Scientist: The standout residue of this site is a tyrosine, the conserved catalytic one of the target, a bacterial SDR family oxidoreductase.

The target sequence is: MSLTGKVAVITGGGTGIGFGIASVLSGRGMRVVLAQKGVAVAERALAEAPHIEGIALEVDIASRASVDAMVGVACAAFGRIDLLVNNASLTGPAAVSSFLDCSEAQLDEIVDVNLKGTFHCSQAVARRMVAAGHGGSIVHIASVGAFAAQELASVYCATKAAQASLAQSMALELAPHGIRVNAVAPGDIYTPANAAIVSDLASAGATGKYLRTTPLGRRGTPEDIGHAVAFLASDEASFVTGTTLTVDGGFLSY

The starting binder is: ESFLERIIRILKEKYEAAPEDDKKLKERIERIMFTFFMVFDGDDDSPDDNMTDEDLDKLINKLIAS

Computed backbone of the complex, before any changes:
């Protein structure tokens, strides 16, 4: 149903999937908070999209104090938070290692951002929703990696599975407060960052054995994820809580 | 050049340099590319990019060997 006038906080909202989610939610009439480590990224994104009604805020989700400050500013700016999207996660080389060679420092960093960061934001926002008495929605952005192993990504995949499990626990406990909690597990999503990779491998003669195809015959977009989030946040999903919605074009179905 | 583009460029160079008949090495490099592809979701402007190309090369060699 209408999301008009409601407020969303999207962590990692300044780029990629996070910005696609923010754009879709804004198109549904929401005001958005792009909560970003390195806030200049989110400020640039908003400057380049002046039709989006929102603000950019600095956050390090691994720091509880940083999260509390960000949530406080978001509430001061808009008076309420109706939706939290936990999209920020550790990516790149910091999230990749073999199981046998994963250092204690890498393990800690991935867990601190992906699991504890999700917990920090969820707890801070849920407390505000409970105090306000209006209910709300929380969506964790997990991954198909929550359900199917990805080589060299064991801790990353474990944290994504933990997000799905946490959604179930939060849904159970927050239901009396009218707060629904779900996860979305994206599959292979096109971003500018990964667009050239497929072309480069094909031109080099790579078989594509490890570039699993998506049965719907295309890669997903950040907007595909945004539409799923908008549904889960809407009144049309009023009986949907505690689930993980795979948005993968069939990636996991074979 | 973004951080992901640097990683993929180094991986592509290693793939192209690998002996044509070393199928295990080529498959290993493809798996590493796929993992970065799936894990790295649009964070082109990561503020913590202190790694030089030499640092990335060492990391990638470690992943290949592991």

Where does that binder sit?

Colleague: It has no dependable placement. All structures and outcomes here are computed rather than measured, with each effect judged by comparing predicted interfaces. Every candidate is built on the best design so far, the incumbent, and compared with it.

Scientist: What happens with binder arginine 28 to phenylalanine and aspartate 45 to asparagine?

Colleague: The candidate comes out level in the prediction. Removing a charge from helix 2 and another from the loop leaves the placement uncertain, so neither swap is kept.

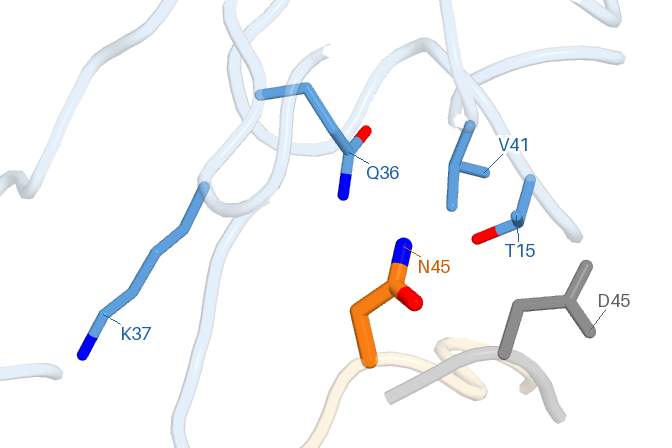
Aspartate 45 to asparagine is shown near target Thr15, Gln36 and Lys37, with the old binder overlaid on the new pose, the old side chain gray, the new one orange and target residues blue. Here and below, any dashes link polar atoms that lie close in one sampled model; the discussion ignores those that don't recur across predictions.

Scientist: And glutamate 27 to proline, phenylalanine 36 to tyrosine and aspartate 45 to asparagine?

Colleague: That is about as likely to bind, by the model. A proline and an extra hydroxyl in helix 2, with a neutral amide in the loop, yield no trustworthy contacts.

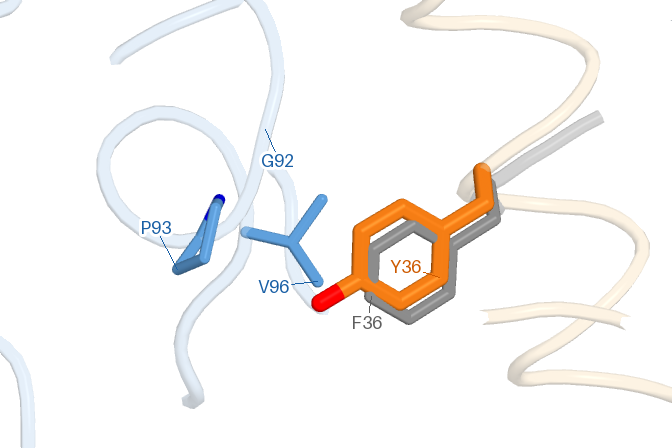
Phenylalanine 36 to tyrosine appears with target Gly92, Pro93 and Val96.

Scientist: What about glutamate 30 to proline with phenylalanine 36 to alanine?

Colleague: It ties in silico. Proline tends to disrupt a helix and alanine removes a large ring, but the complex stays too uncertain to interpret.

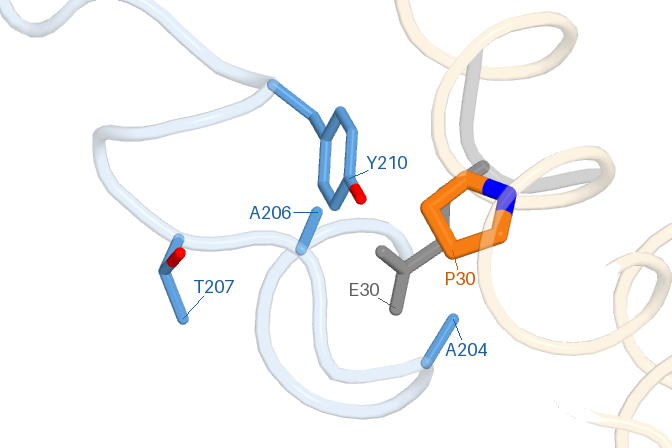
Glutamate 30 to proline appears with target Ala204, Ala206 and Tyr210.

Scientist: Leucine 4 to tyrosine with phenylalanine 36 to tyrosine?

Colleague: The pair is predicted to be neutral. Hydroxyl-bearing rings on helices 1 and 2 do not settle the binder anywhere.

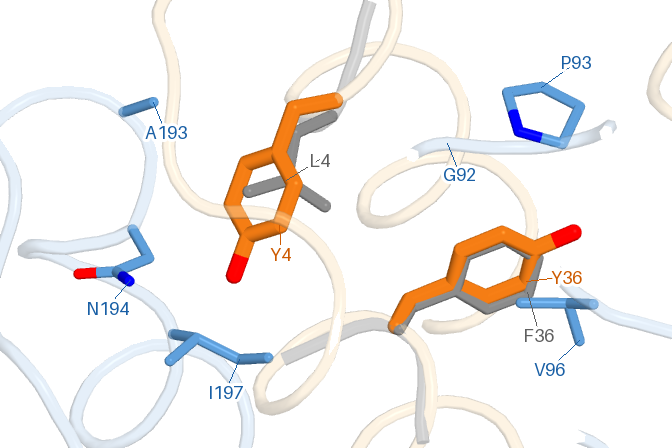
Leucine 4 to tyrosine and phenylalanine 36 to tyrosine appear with target Pro93, Val96, Asn194 and Ile197.

Scientist: How about phenylalanine 37 to leucine and aspartate 41 to asparagine?

Colleague: The prediction hardly moves. With a smaller hydrophobic group on helix 2 and one less acid in the loop, the docking remains unresolved.

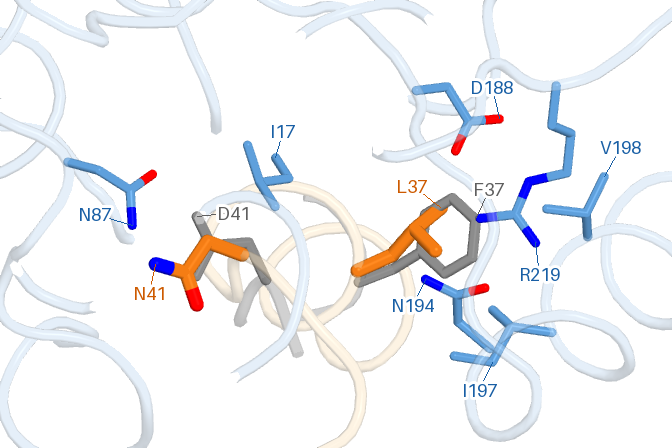
Phenylalanine 37 to leucine and aspartate 41 to asparagine appear with target Ile17, Asp188, Asn194 and Ile197.

Scientist: Leucine 4 to isoleucine with phenylalanine 34 to methionine?

Colleague: It comes out even in the prediction. Both helical positions stay hydrophobic, no reliable interface emerges, and the starting design remains the incumbent.

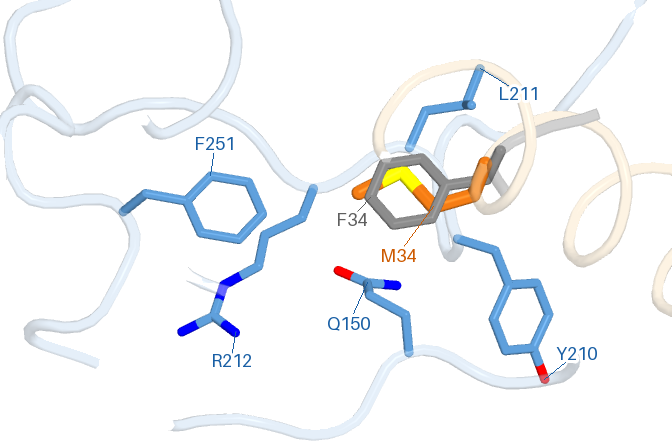
Phenylalanine 34 to methionine appears with target Gln150, Tyr210 and Leu211.

Scientist: What of glutamate 30 to leucine, methionine 38 to phenylalanine and aspartate 41 to asparagine?

Colleague: This candidate far outperforms the incumbent in silico and replaces it. The binder now has a defined position. On helix 2, Leu30 rests against target Tyr210, while Phe38 nestles among target Gly145, Gln150, Tyr156 and Cys157. Loop residue Asn41 only grazes the target around Ser143 and Tyr156. Burying nonpolar groups while shedding two acids plausibly helps. No swap can take sole credit, and Asn41 makes no evident difference in its earlier pairing.

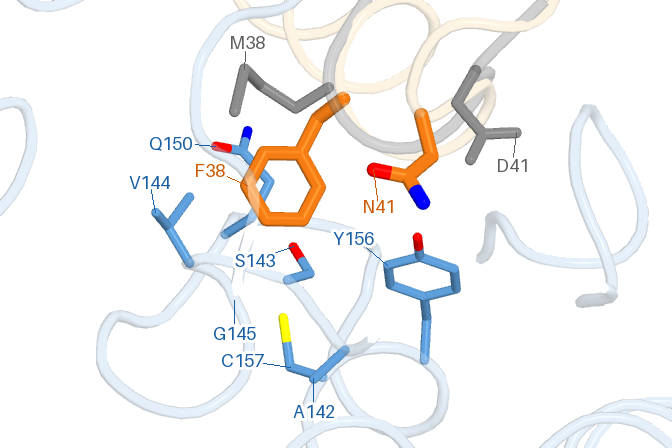
Methionine 38 to phenylalanine and aspartate 41 to asparagine appear with target Ser143, Gln150, Tyr156 and Cys157.

Scientist: And arginine 31 to glutamine with phenylalanine 34 to alanine?

Colleague: The pair is predicted to be helpful, and both helix 2 swaps carry forward. Gln31 gives up arginine's salt bridge to target Glu151 but lies against that residue and Tyr210. Ala34 keeps target Tyr210 and Leu211 while releasing Gln150. Elsewhere, binder Asn41 gains a hydrogen bond to the backbone of target Ala142, and binder Glu27 loses one to Tyr210. Less bulk may let the helix seat more comfortably.

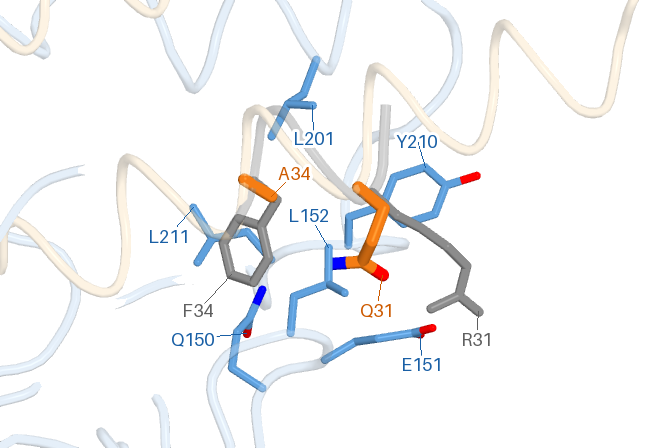
Phenylalanine 34 to alanine and arginine 31 to glutamine appear with target Gln150, Glu151, Tyr210 and Leu211.

Scientist: Phenylalanine 3 to methionine with asparagine 41 to leucine?

Colleague: That is less likely to bind, by the model, and is dropped. On helix 1, Met3 meets target Pro93 as the ring does. Leu41 loses the hydrogen bond to target Ala142 and merely brushes Ile17. That suggests a polar group suits this spot, though either swap could be responsible.

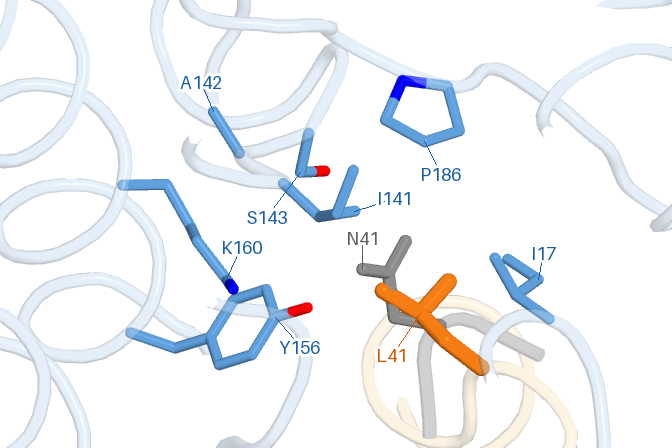
Asparagine 41 to leucine appears with target Ile17, Ala142, Ser143 and Tyr156.

Scientist: What about phenylalanine 37 to leucine and leucine 59 to phenylalanine?

Colleague: It comes out ahead in the prediction and becomes the incumbent. Leu37 retains target Asn194, Ile197 and Leu211 but no longer presses on the charged Asp188. On helix 3, Phe59 takes over leucine's contact with target Pro93, and aromatic rings often stack well on proline. Binder Leu4 and Ile8 also reach target Ile197, while binder Phe38 trades target Val144 for Leu211. Either swap may improve the fit. Leu37 shows no benefit earlier, in a binder without a settled position.

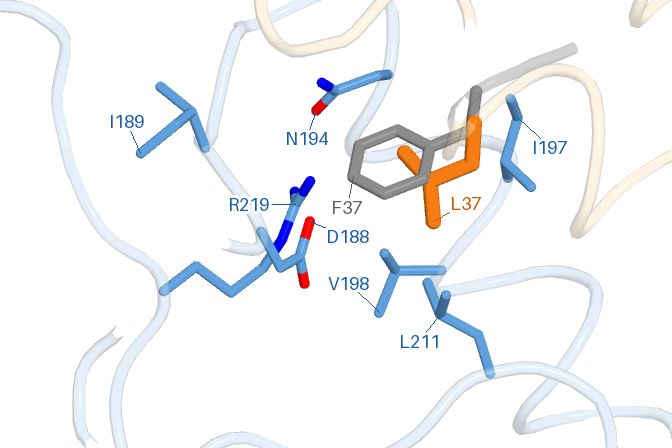
Phenylalanine 37 to leucine appears with target Asp188, Asn194, Ile197 and Leu211.

Scientist: Alanine 34 to phenylalanine with phenylalanine 38 to methionine?

Colleague: This candidate underperforms by a wide margin in silico. Phe34 adds target Leu211 to its Tyr210 contact, but Met38 leaves target Gly145, Tyr156, Cys157 and Leu211, touching just Gln150 and Phe251. Binder Thr35 and Val39 lose contacts too. A flexible chain probably fills the pocket less well than a ring, and renewed bulk at 34 may contribute.

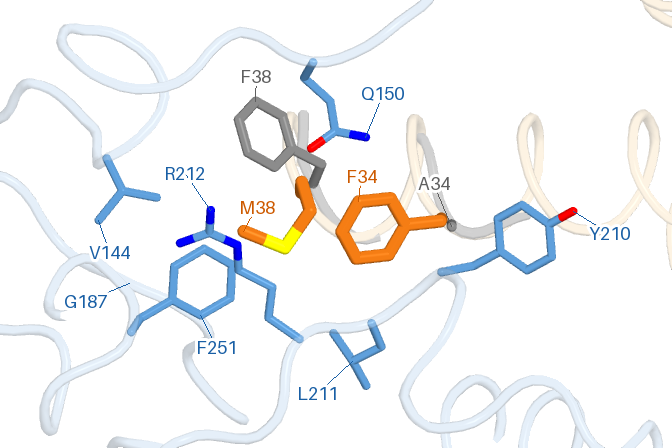
Phenylalanine 38 to methionine and alanine 34 to phenylalanine appear with target Gln150, Tyr210, Leu211 and Phe251.

Scientist: How do isoleucine 8 to valine, leucine 37 to tyrosine and phenylalanine 40 to tyrosine fare?

Colleague: Together they are predicted to be harmful. Val8 still touches target Ile197, and Tyr40 still covers target Thr91 and Gly92. Tyr37 even adds a hydrogen bond to target Asp188 and contact with Val198. However, binder Glu5 and Asp44 both come away from target Ala193. Crowding or the cost of burying hydroxyls may outweigh the new bond, but the contacts give no clear explanation.

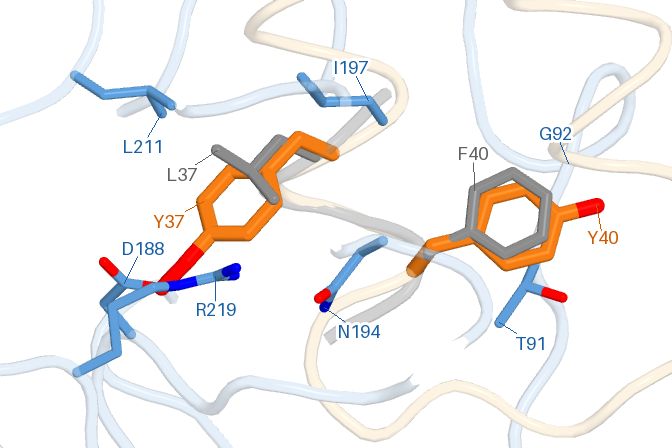
Leucine 37 to tyrosine and phenylalanine 40 to tyrosine appear with target Thr91, Gly92, Asp188 and Ile197.

Scientist: And alanine 34 to threonine, phenylalanine 38 to tyrosine and aspartate 44 to arginine?

Colleague: The prediction puts that far behind. Thr34 stays on target Tyr210. Tyr38 abandons target Gly145, Tyr156 and Cys157 for Phe251 and a hydrogen bond to the Arg212 backbone, perhaps because the original pocket cannot accommodate its hydroxyl. In the loop, Arg44 touches target Ser89, forfeiting aspartate's hydrogen bond to Thr191 and contact with Ala193. Either displacement could be costly.

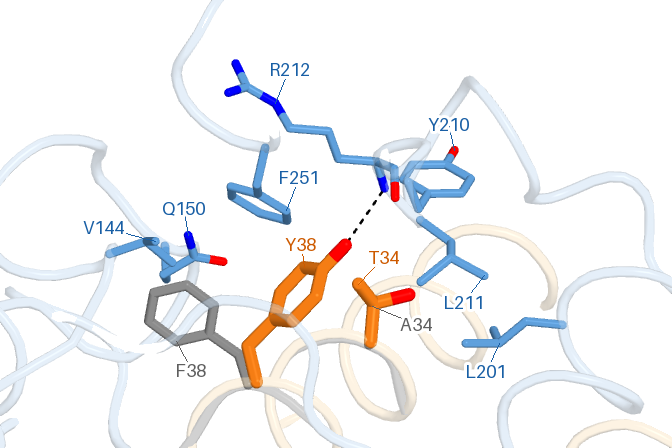
Phenylalanine 38 to tyrosine and alanine 34 to threonine appear with target Gln150, Tyr210, Arg212 and Phe251.

Scientist: Asparagine 41 to leucine with aspartate 48 to leucine?

Colleague: By the model, these loop swaps make binding less likely. Asn41 only skims the target in this incumbent, and Leu41 makes firmer contact with target Ile17. Leu48 shifts from target Leu90 to Pro93 and Ala94, escaping the like charge of Glu109 but sacrificing a salt bridge to Lys37. The lost bridge may matter, although both candidates carrying Leu41 fall behind.

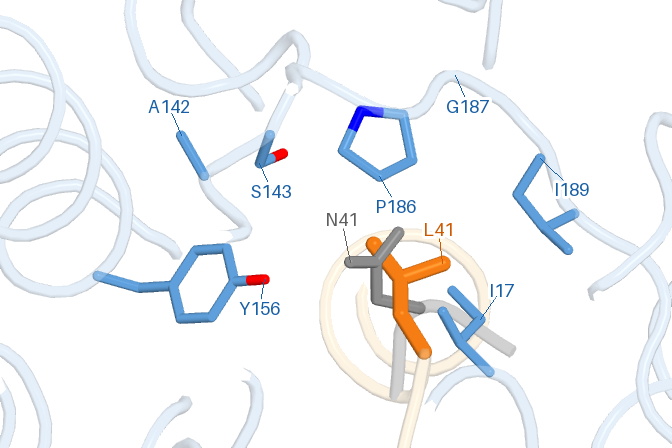
Asparagine 41 to leucine appears with target Ile17, Ser143, Tyr156 and Pro186.

Scientist: What about tyrosine 15 to glycine and phenylalanine 38 to valine?

Colleague: They are predicted to be very harmful. The binder no longer has a reliable placement. Its Tyr15 has only a glancing contact with target Ala204, whereas its Phe38 fills the pocket by target Tyr156. Valine is probably too short for that job, and glycine may also destabilize helix 1.

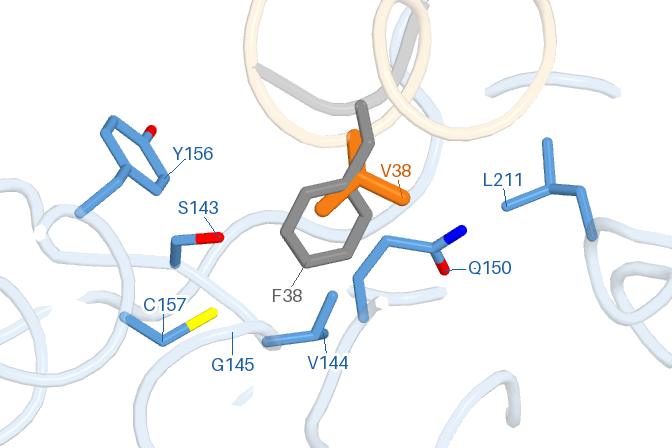
Phenylalanine 38 to valine appears with target Gly145, Gln150, Tyr156 and Cys157.

Scientist: Glutamine 31 to phenylalanine with phenylalanine 40 to leucine?

Colleague: In silico, it underperforms heavily. Phe31 keeps target Glu151 and Tyr210 and adds Leu152. Leu40 keeps target Thr91 but exchanges Gly92 for Asn194, while binder Leu4 loses target Asn194 and Ile197. A flat ring at 40 may suit the exposed glycine backbone better, and a nonpolar ring at 31 may be a poor neighbor for glutamate. The two effects cannot be separated.

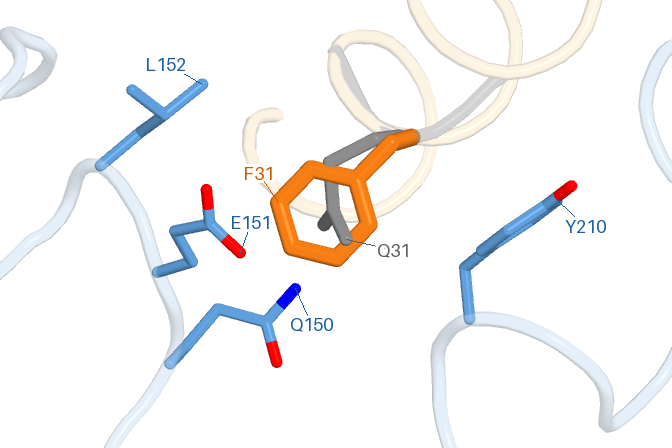
Glutamine 31 to phenylalanine appears with target Glu151, Leu152 and Tyr210.

Scientist: And isoleucine 8 to methionine, asparagine 41 to tyrosine and proline 47 to aspartate?

Colleague: That candidate comes out behind in the prediction. Met8 preserves the contact with target Ile197, and Tyr41, despite its size, still only skims the target near Ile17 and Ser143. In the loop, Asp47 scarcely reaches target Lys37, where proline sits snugly, and forms no salt bridge. Binder Val39 also loses target Ala95 and Val96, so the loop swaps may disturb the end of helix 2.

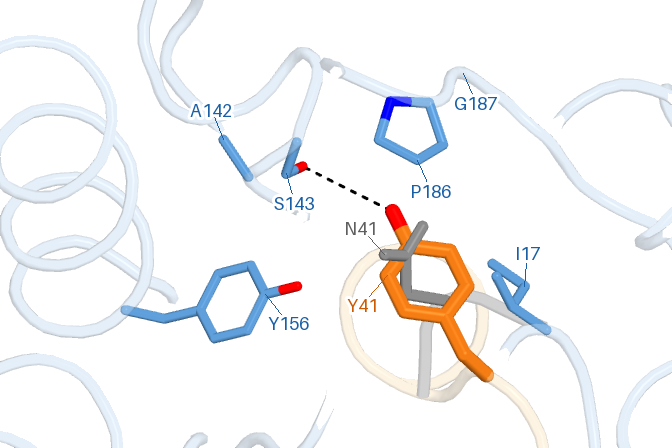
Asparagine 41 to tyrosine appears with target Ile17, Ser143, Pro186 and Gly187.

Scientist: Which design is best overall?

Colleague: The one carrying Leu30, Gln31, Ala34, Leu37, Phe38, Asn41 and Phe59. It far outperforms the start in silico, with a confidently predicted interface.

Its sequence is: ESFLERIIRILKEKYEAAPEDDKKLKERILQIMATFLFVFNGDDDSPDDNMTDEDLDKFINKLIAS

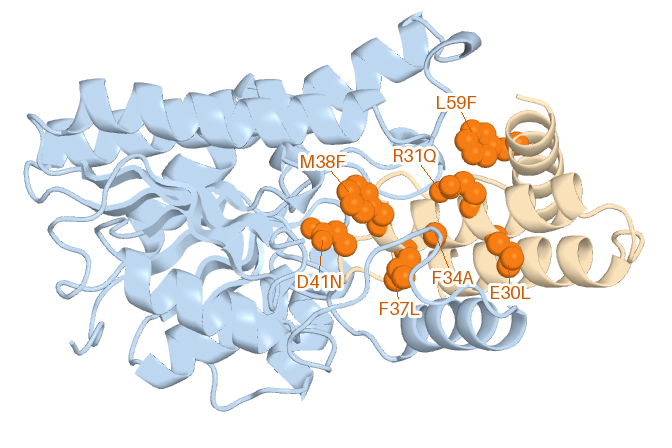
The whole final complex shows the target in pale blue and the binder in pale orange, with side chains that differ from the start as orange spheres.

Scientist: So what does this target want from a binder?

Colleague: The predictions favor a largely hydrophobic face on helix 2, though the swaps come in groups, so individual preferences are inferences. Phenylalanine at 38 fills the pocket by target Tyr156 and Cys157. Leucine at 30, glutamine at 31 and a small alanine at 34 gather around target Tyr210. Leucine at 37 meets target Ile197 and Leu211, and phenylalanine at 40 covers target Thr91 and Gly92.

Around that core, binder Phe3, Phe36 and Phe59 surround target Pro93, and binder Leu4 and Ile8 cover target Ile197. The favored loop keeps its polar groups: asparagine at 41, Asp44 bonding to target Thr191, and Asp48 pairing with target Lys37.

The predictions disfavor candidates with methionine, tyrosine or valine at 38, rings at 31, 34 or 37, leucine at 40, leucine or tyrosine at 41, or the loss of the acids at 44 and 48.